The starting design was an antibody Fv modelled against YafQ, an mRNA interferase from Lactobacillales. It sat over the target's N-terminal strand, a neighboring helix and a nearby loop, with both the heavy chain (HC) and the light chain (LC) making contact.

Target sequence: MKIEQTPSFKRDFKKLKKKHYDMNELKKAVETLVVQDSQRLMTKYKDHALKGQWKGYRELHIEGDWLLIYKINHEAIILTLVRTGSHDELL

Starting design: VH: EVQLVQSGAEVKKPGASVKVSCKASGYTFTDYNMHWVRQAPGQGLEWIGGIVIVFDITVYRRKFQGRVTMTADTSTSTVYMELSSLRSEDTAVYYCARQGDNGRFDVWGQGTLVTVSS VL: DVQVTQSPSSLSASVGDRVTITCRSSQSVSYGQVKRLISWYLHKPGKAPQLLIYEHSRRASGVPDRFSGSGSGTDFTLTISSLQPEDFATYYCMQANFMNFTFGQGTKVEIK

Backbone model:
Amino acid sequence: MKIEQTPSFKRDFKKLKKKHYDMNELKKAVETLVVQDSQRLMTKYKDHALKGQWKGYRELHIEGDWLLIYKINHEAIILTLVRTGSHDELL
Amino acid sequence: EVQLVQSGAEVKKPGASVKVSCKASGYTFTDYNMHWVRQAPGQGLEWIGGIVIVFDITVYRRKFQGRVTMTADTSTSTVYMELSSLRSEDTAVYYCARQGDNGRFDVWGQGTLVTVSS
Amino acid sequence: DVQVTQSPSSLSASVGDRVTITCRSSQSVSYGQVKRLISWYLHKPGKAPQLLIYEHSRRASGVPDRFSGSGSGTDFTLTISSLQPEDFATYYCMQANFMNFTFGQGTKVEIK
């Protein structure tokens, strides 16, 4: 699986790192996506499809109010990391 | 020009470790995954594992779990593969390969011969 | 868990012959949650492998038209329509499934 990052995600990443978020938790969530552990995505990360303007995108909950918004192109096996941060900032 | 340049040939004794390097140039290093593939004498190609460089996420073939470590140094655009507890059957040419779009290995290093002999 | 088997393991052929190599996966290549991809490589002793075909049927840049790929499900074929002197090599299919990659055992194409 190829991993891509949007410019917005890269900015979000830097912002959260400067705020001293535990970026190992983001790495664990991304690892779970890379291996496609569907049960762990559903239970631990509460992974689900987004609606409305976000149709075709998914979100998972890393911890607390911390979200990861992503998209998978199953045809080309590409994981696109779109946004990360608090619910209020992203949605 | 996209290039992968590997470190030189190695001769090791059984039980030792070997660390092979793969220096990338001509593209944005963190945008692509890197893989290691080997060919033992008289054998086919064998995938060892890969690294998602941007996140330092590694996936190893089960056969190599516990004996292989892959790392990346973004400051030098270099990927390393270390194989420990070497055996004679680990004698092979080791290749690094860049994963292009659609799961293909589009750019290959020149290969590194690792010989394990007593 | 995935096994990839090529057939034949070797063959002898003459320049101008049509050569067909098959690749079979123990699991379906398409589908469901994750699509996986088949690619084909040419390998000569002392040289790095060379990508020929990806997405089971697309030629890599610079690969001659005599190389073609086809197939679906678990069965895939590489065809060389008219074998040339430079085509005597070992050919590998590879299945990609997320970060899991599996090569077939190889098919050696030798001069008759």

Residues are numbered sequentially along each chain, not by an antibody scheme. In CDR-H2, HC V52, F55 and I57 covered a largely hydrophobic patch around target I3 and V30. HC N33 and LC F98 hydrogen-bonded to the backbone of target M1, HC D101 formed a salt bridge with target K2, and CDR-L1 lay against target H74, E75 and I77.

All structures and effects on binding here were computational predictions, not measurements. Each mutant was compared with the template, meaning the best design up to that point.

The first mutant combined HC F55M with LC K35S/R36G. HC F55 had rested against target I3, F9, V30 and L81, and LC K35 against target E75, while LC R36 had no consistent partner. The predicted effect on binding was unfavorable. The mutant could not be placed reliably on the target. Losing an aromatic ring from the hydrophobic patch may have hurt, but that substitution was never tested alone.

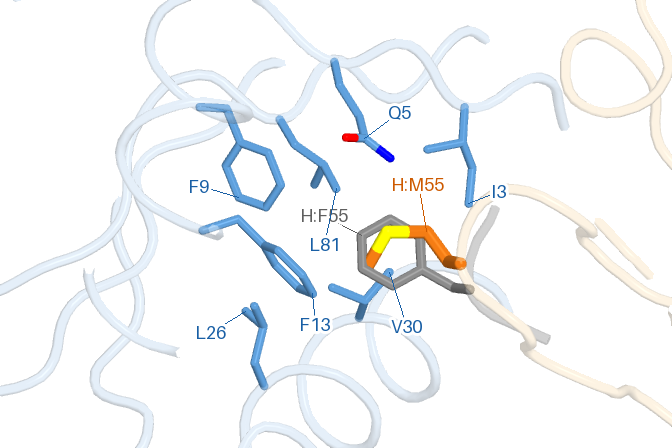
HC F55M, with the old side chain in gray, the new one in orange and target residues, including I3, F9, V30 and L81, in blue. Only one of the repeated predictions is pictured each time, with dashes for its possible hydrogen bonds; the discussion ignores those that don't recur across predictions.

HC I57Y replaced an isoleucine lying along target K27, V30 and E31. Basically, it pushed predicted binding sharply downward. No dependable pose emerged, possibly because tyrosine was too bulky for a spot so close to the helix.

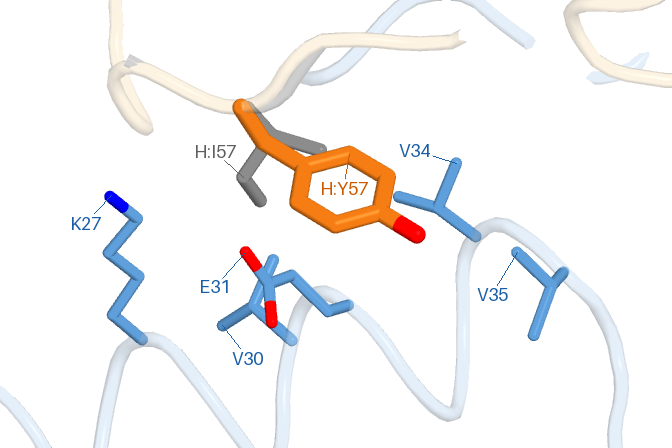
HC I57Y laid onto the template's pose, beside target K27, V30 and E31.

HC Y32H/V52I came with LC R36P. HC Y32 had grazed target K2, HC V52 had leaned on target I3, and LC R36 had no regular contact. With these changes, binding was likely to be poorer. The binding geometry became uncertain, and either crowding at HC 52 or a proline's constraint on CDR-L1 could have contributed.

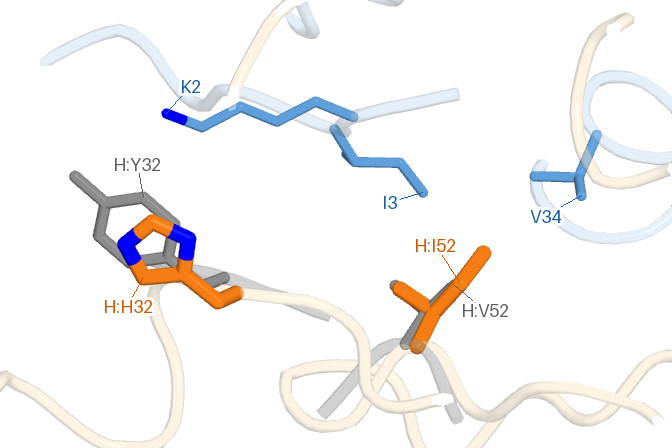
HC V52I and Y32H near target K2, I3 and V34.

HC Y32L changed only the tyrosine that brushed target K2. Its computed effect on binding was essentially null. Leucine found no lasting partner, and LC K35 slipped off target E75, suggesting that neither contact carried much weight.

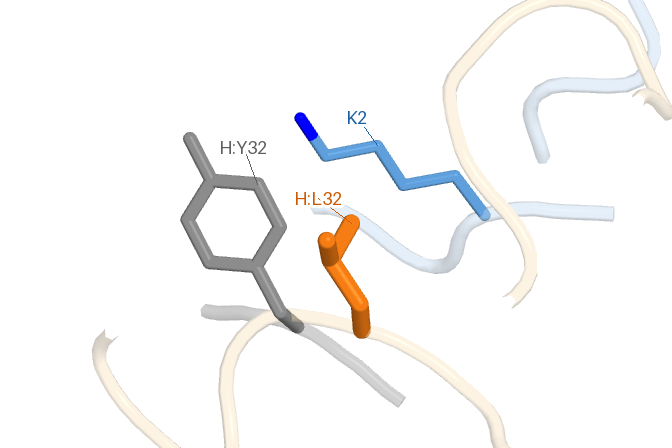
HC Y32L beside target K2.

Next came HC D56Q/Q99Y with LC Q33Y. HC D56 and LC Q33 had made backbone hydrogen bonds with target K27 and H74, respectively, and HC Q99 had skimmed target M1 and K2. The combination moved modelled binding downward. Without a trustworthy pose, the contacts could not explain why.

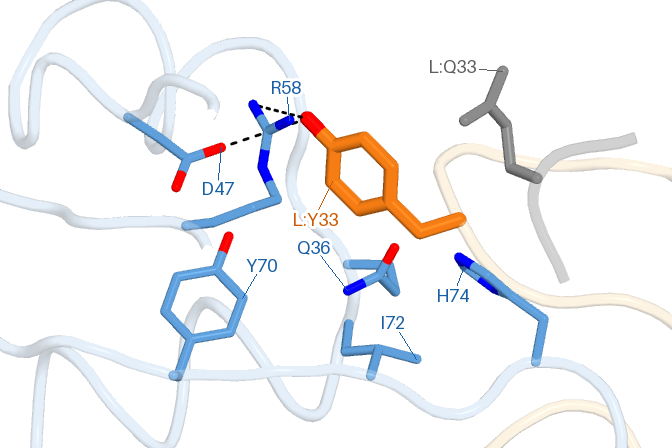
LC Q33Y among target Q36, Y70, I72 and H74.

HC V54N/I57Y with LC K35V altered a light touch on target Q5, the packing along the target helix and the contact with target E75, in that order. Binding was expected to be poorer. Placement was again uncertain, and HC I57Y was the natural suspect, having hurt on its own.

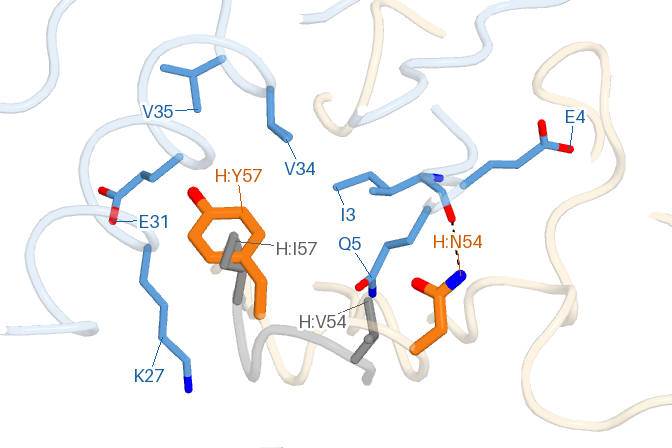
HC I57Y and V54N with target Q5, K27, E31 and their neighbors.

HC I57R accompanied LC L37F/F98M. HC I57 had lined the helix, LC L37 had touched target I77, and LC F98 had nestled among target M1, Q36 and I77. The predicted effect was strongly unfavorable. No convincing complex formed in the model, perhaps because hydrophobic contacts on both chains were disturbed together.

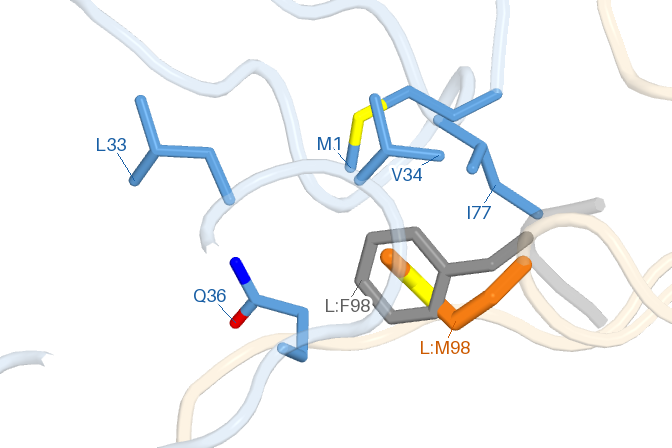
LC F98M laid onto the template's pose, near target M1, Q36 and I77.

HC Q99E put an acid in place of the glutamine that just reached target M1 and K2. It drove predicted binding steeply upward, and this mutant became the template. The glutamate hydrogen-bonded to the backbone of target M1. That residue begins the modelled chain, so attraction to its positively charged amino group is a plausible reason. Elsewhere, HC V59 met target V35, LC Y31 met target R58, HC F55 traded target F9 and V30 for Q5, and LC K35 left target E75.

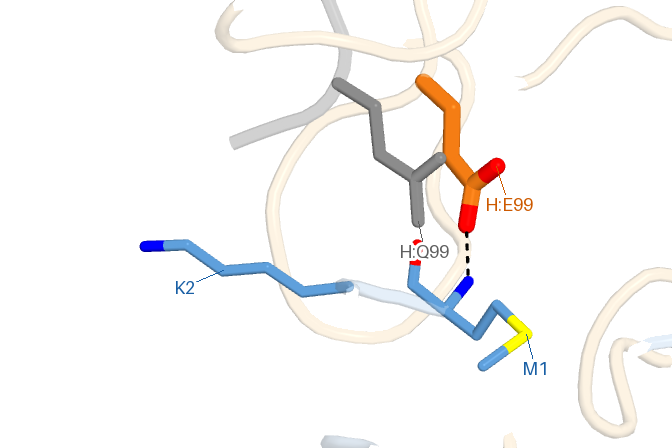
HC Q99E beside target M1 and K2.

LC Q33N shortened a side chain that now only grazed target H74. Binding was likely to be comparable, so the template stayed. Asparagine kept the faint contact. LC Y31 lost its packing on target L41 and R58, as did LC V34 on target H74, apparently at little cost.

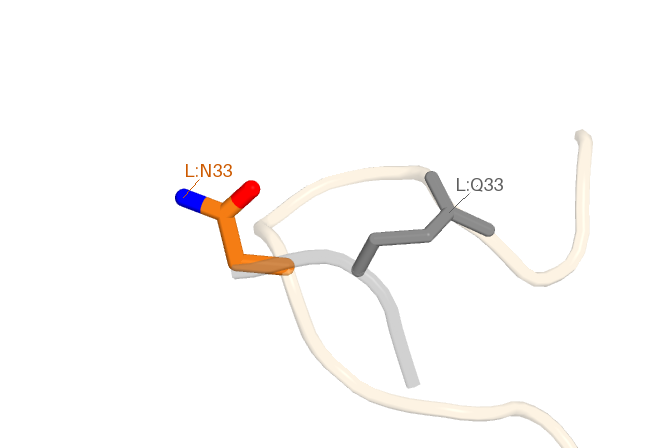
LC Q33N, with no target residue close enough to be drawn.

LC G32F added a large side chain where glycine had scarcely reached target H74. The computed effect on binding was favorable, and the substitution was carried forward. Phenylalanine settled against target L33, Q36, Y70 and I72, with a backbone hydrogen bond to Q36. Covering this mostly nonpolar surface probably outweighed the accompanying losses, which included hydrogen bonds from LC M99 and N100 to the backbone of target V34 and V35. Nearby, LC Y31 picked up target M42, and LC Q33 regained its bond to target H74.

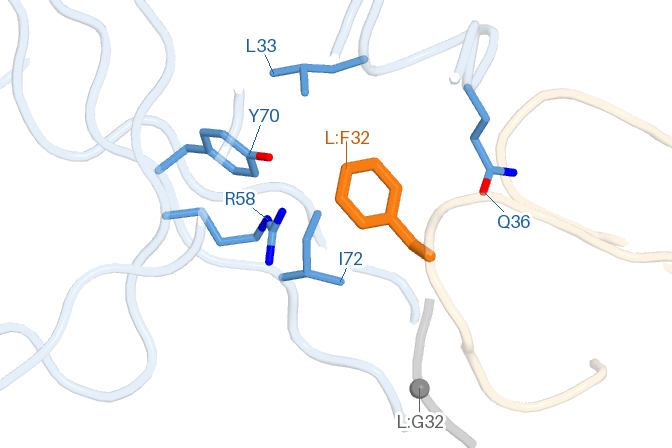
LC G32F among target L33, Q36, Y70 and I72, with the old binder laid onto the new pose.

LC L37Y enlarged the leucine resting on target I77. Basically, it moved predicted binding nowhere and was not kept. Tyrosine preserved the packing and added a hydrogen bond to the backbone of target E75. Such a bond may only repay the cost of taking both groups away from water.

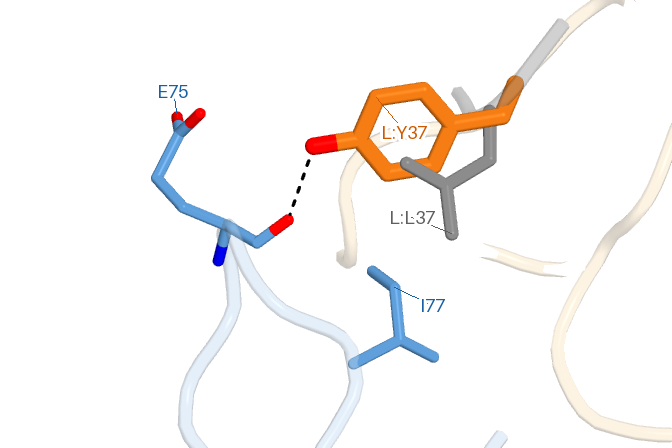
LC L37Y beside target E75 and I77.

HC N33F/V59W was paired with LC F98Y. HC N33 and LC F98 had both bonded to the backbone of target M1, with F98 also contacting target V34, Q36, I72 and I77. HC V59 had lightly touched target V34 and V35. Binding was expected to be far poorer. No reliable pose remained. Phenylalanine cannot make asparagine's side-chain hydrogen bonds, though any of the substitutions could have contributed.

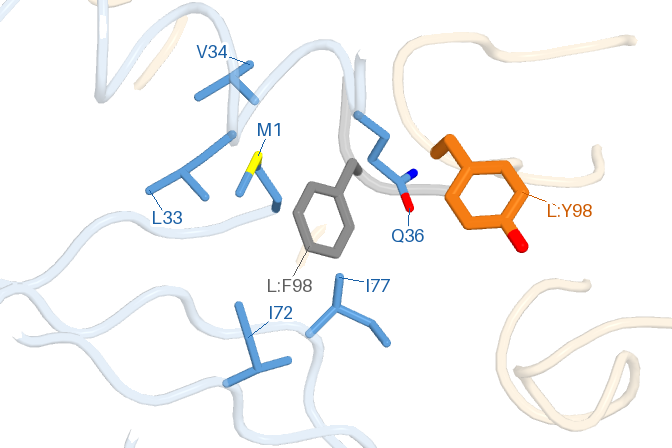
LC F98Y laid onto the template's pose, near target M1, Q36, I72 and I77.

HC V59W then appeared alone, replacing the valine at the edge of target V34 and V35. Its predicted effect was strongly unfavorable, so it could have sufficed to sink the previous mutant. Tryptophan lay against target V35, while LC N97 lost a hydrogen bond to target Q36. The large ring may have disturbed the fit, but these modest contact changes did not explain the size of the drop.

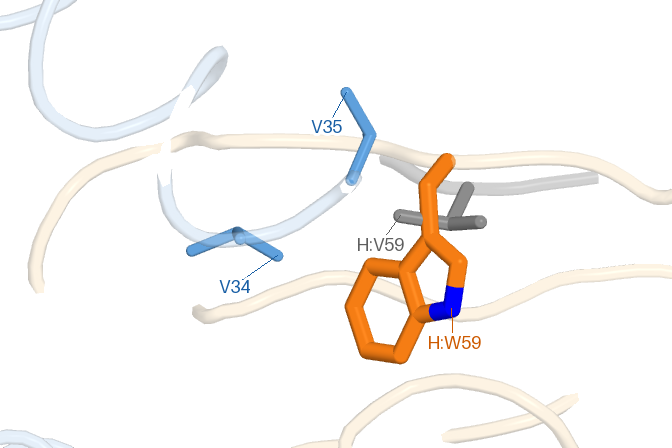
HC V59W beside target V34 and V35.

HC T58P/G103S with LC E55Y changed largely idle positions: HC T58 had brushed target E31, and the others had no consistent partner. Together they pushed modelled binding upward, and all three entered the template. HC S103 hydrogen-bonded to the backbone of target M1, and LC Y55 to that of target E75. The proline still only brushed E31, and HC I57 lost contact with target V34. The new bonds offer a likely explanation, although no substitution could be credited individually.

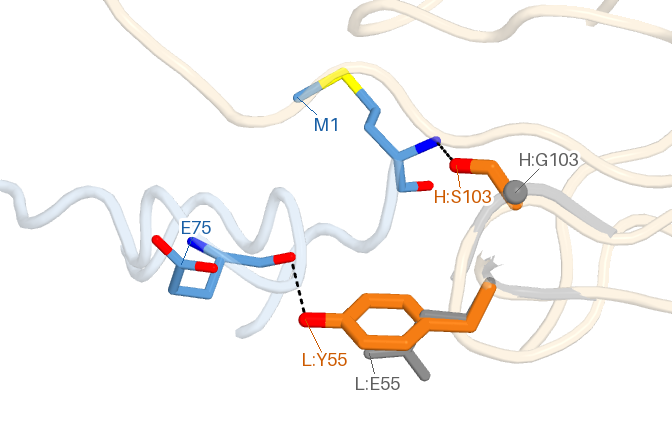
LC E55Y and HC G103S with target E75 and M1.

LC K35F removed a lysine that, in this template, lay against target E75, formed a salt bridge with it and shared a backbone hydrogen bond with target H74. Binding was likely to be comparable, and lysine stayed in the template. Phenylalanine retained the packing and backbone bond, suggesting that the salt bridge was dispensable.

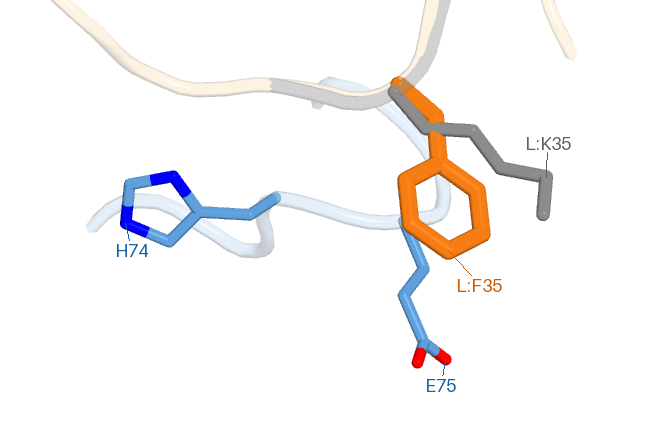
LC K35F beside target H74 and E75.

HC D56Y came with LC Y31N/L37D. HC D56 had held target K27 through a salt bridge and a backbone bond. LC Y31 had covered target S38, L41, M42 and D47 while hydrogen-bonding to D47 and R58, and LC L37 had rested on target I77. The computed effect on binding was severely unfavorable. The pose shifted, the salt bridge vanished, LC N31 found no steady partner and LC D37 hardly reached I77. HC F55 also left target I3, and HC S103 lost its bond to target M1. Shrinking the CDR-L1 side chains may have helped unseat the antibody.

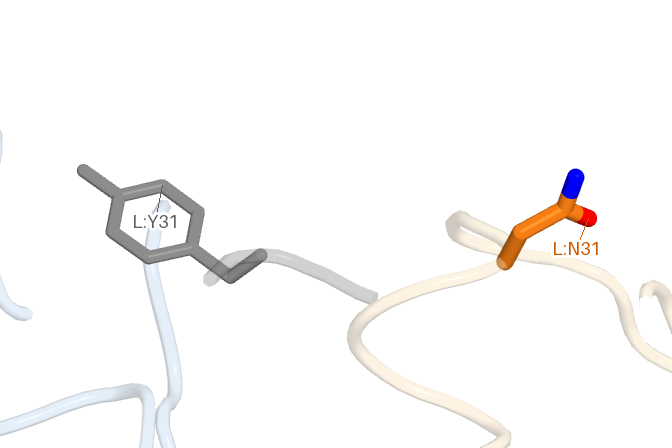
LC Y31N, with the old binder laid onto the new pose and no target residue close enough to be drawn.

HC N33V/D56W with LC M99W replaced the asparagine bonded to target M1, the aspartate paired with target K27 and the methionine touching target M1 and V34. Predicted binding fell steeply. HC V33 and W56 made only glancing contacts, while LC W99 left M1 but packed against V34 and bonded to its backbone. HC S103 again lost M1, and HC F55 lost I3. A loosened grip on the N-terminus and K27 was a plausible cause, though the individual effects could not be separated.

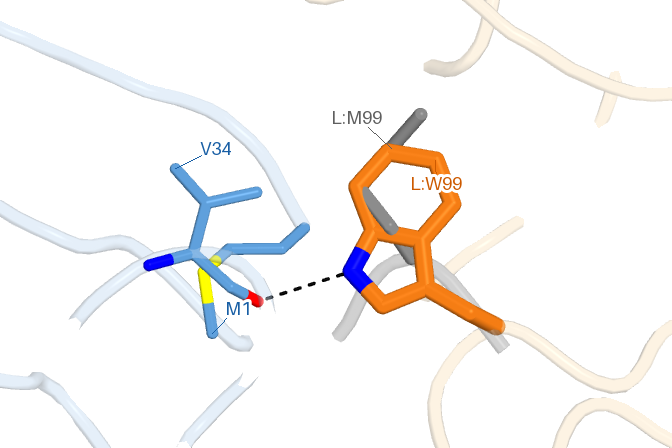
LC M99W beside target M1 and V34.

LC S30R lengthened a residue that had only just reached target Q36. Binding was expected to be comparable, and the template was unchanged. Arginine lay against Q36, but the added contact may have been offset by the cost of restraining a flexible side chain.

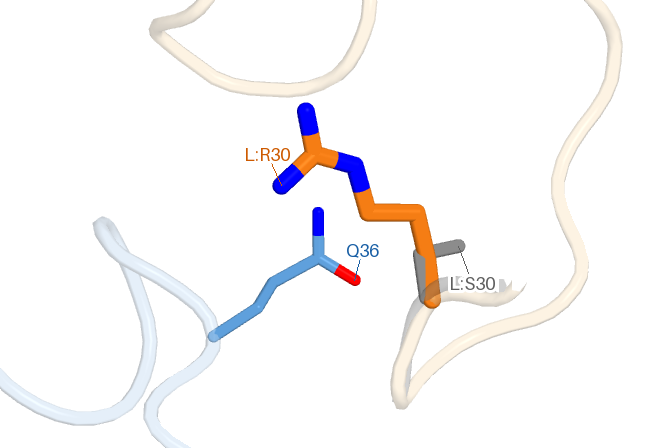
LC S30R beside target Q36.

The best design overall carried HC T58P/Q99E/G103S and LC G32F/E55Y. Its predicted binding was far better than that of the starting design, and its interface was modelled with confidence.

Final design: VH: EVQLVQSGAEVKKPGASVKVSCKASGYTFTDYNMHWVRQAPGQGLEWIGGIVIVFDIPVYRRKFQGRVTMTADTSTSTVYMELSSLRSEDTAVYYCAREGDNSRFDVWGQGTLVTVSS VL: DVQVTQSPSSLSASVGDRVTITCRSSQSVSYFQVKRLISWYLHKPGKAPQLLIYYHSRRASGVPDRFSGSGSGTDFTLTISSLQPEDFATYYCMQANFMNFTFGQGTKVEIK

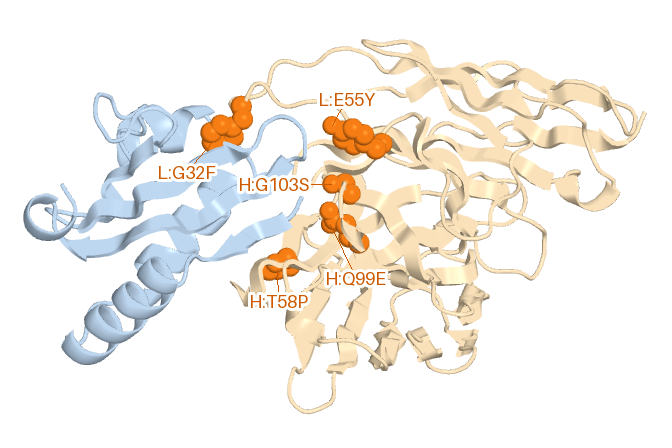
The whole final complex, with the target in pale blue, the binder in pale orange and the side chains that differ from the start as orange spheres.

For this target, the predictions favor a binder that surrounds the N-terminal M1. The clearest preference is for glutamate at HC 99. Beside it, the small polar side chains of HC N33 and S103 bond to the same backbone, LC F98 and M99 supply hydrophobic packing, and HC D101 pairs with target K2.

Around that anchor, the favored design puts aromatic rings on nonpolar surfaces: LC F32 against target L33, Y70 and I72, HC F55 against target I3 and L81, and LC Y31 against target L41 and M42. Of these, only LC F32 was tested in isolation. The design also keeps isoleucine at HC 57 along the helix, an acid at HC 56 facing target K27 and a tyrosine at LC 55 reaching the backbone of target E75.

The predictions argue against large aromatics at HC 57 and 59 and, less certainly, against combinations that strip the polar contacts from HC 33 and 56 or put small polar residues at LC 31 and 37. Extra contacts alone were not enough, since those made by LC L37Y and S30R left predicted binding about where it was.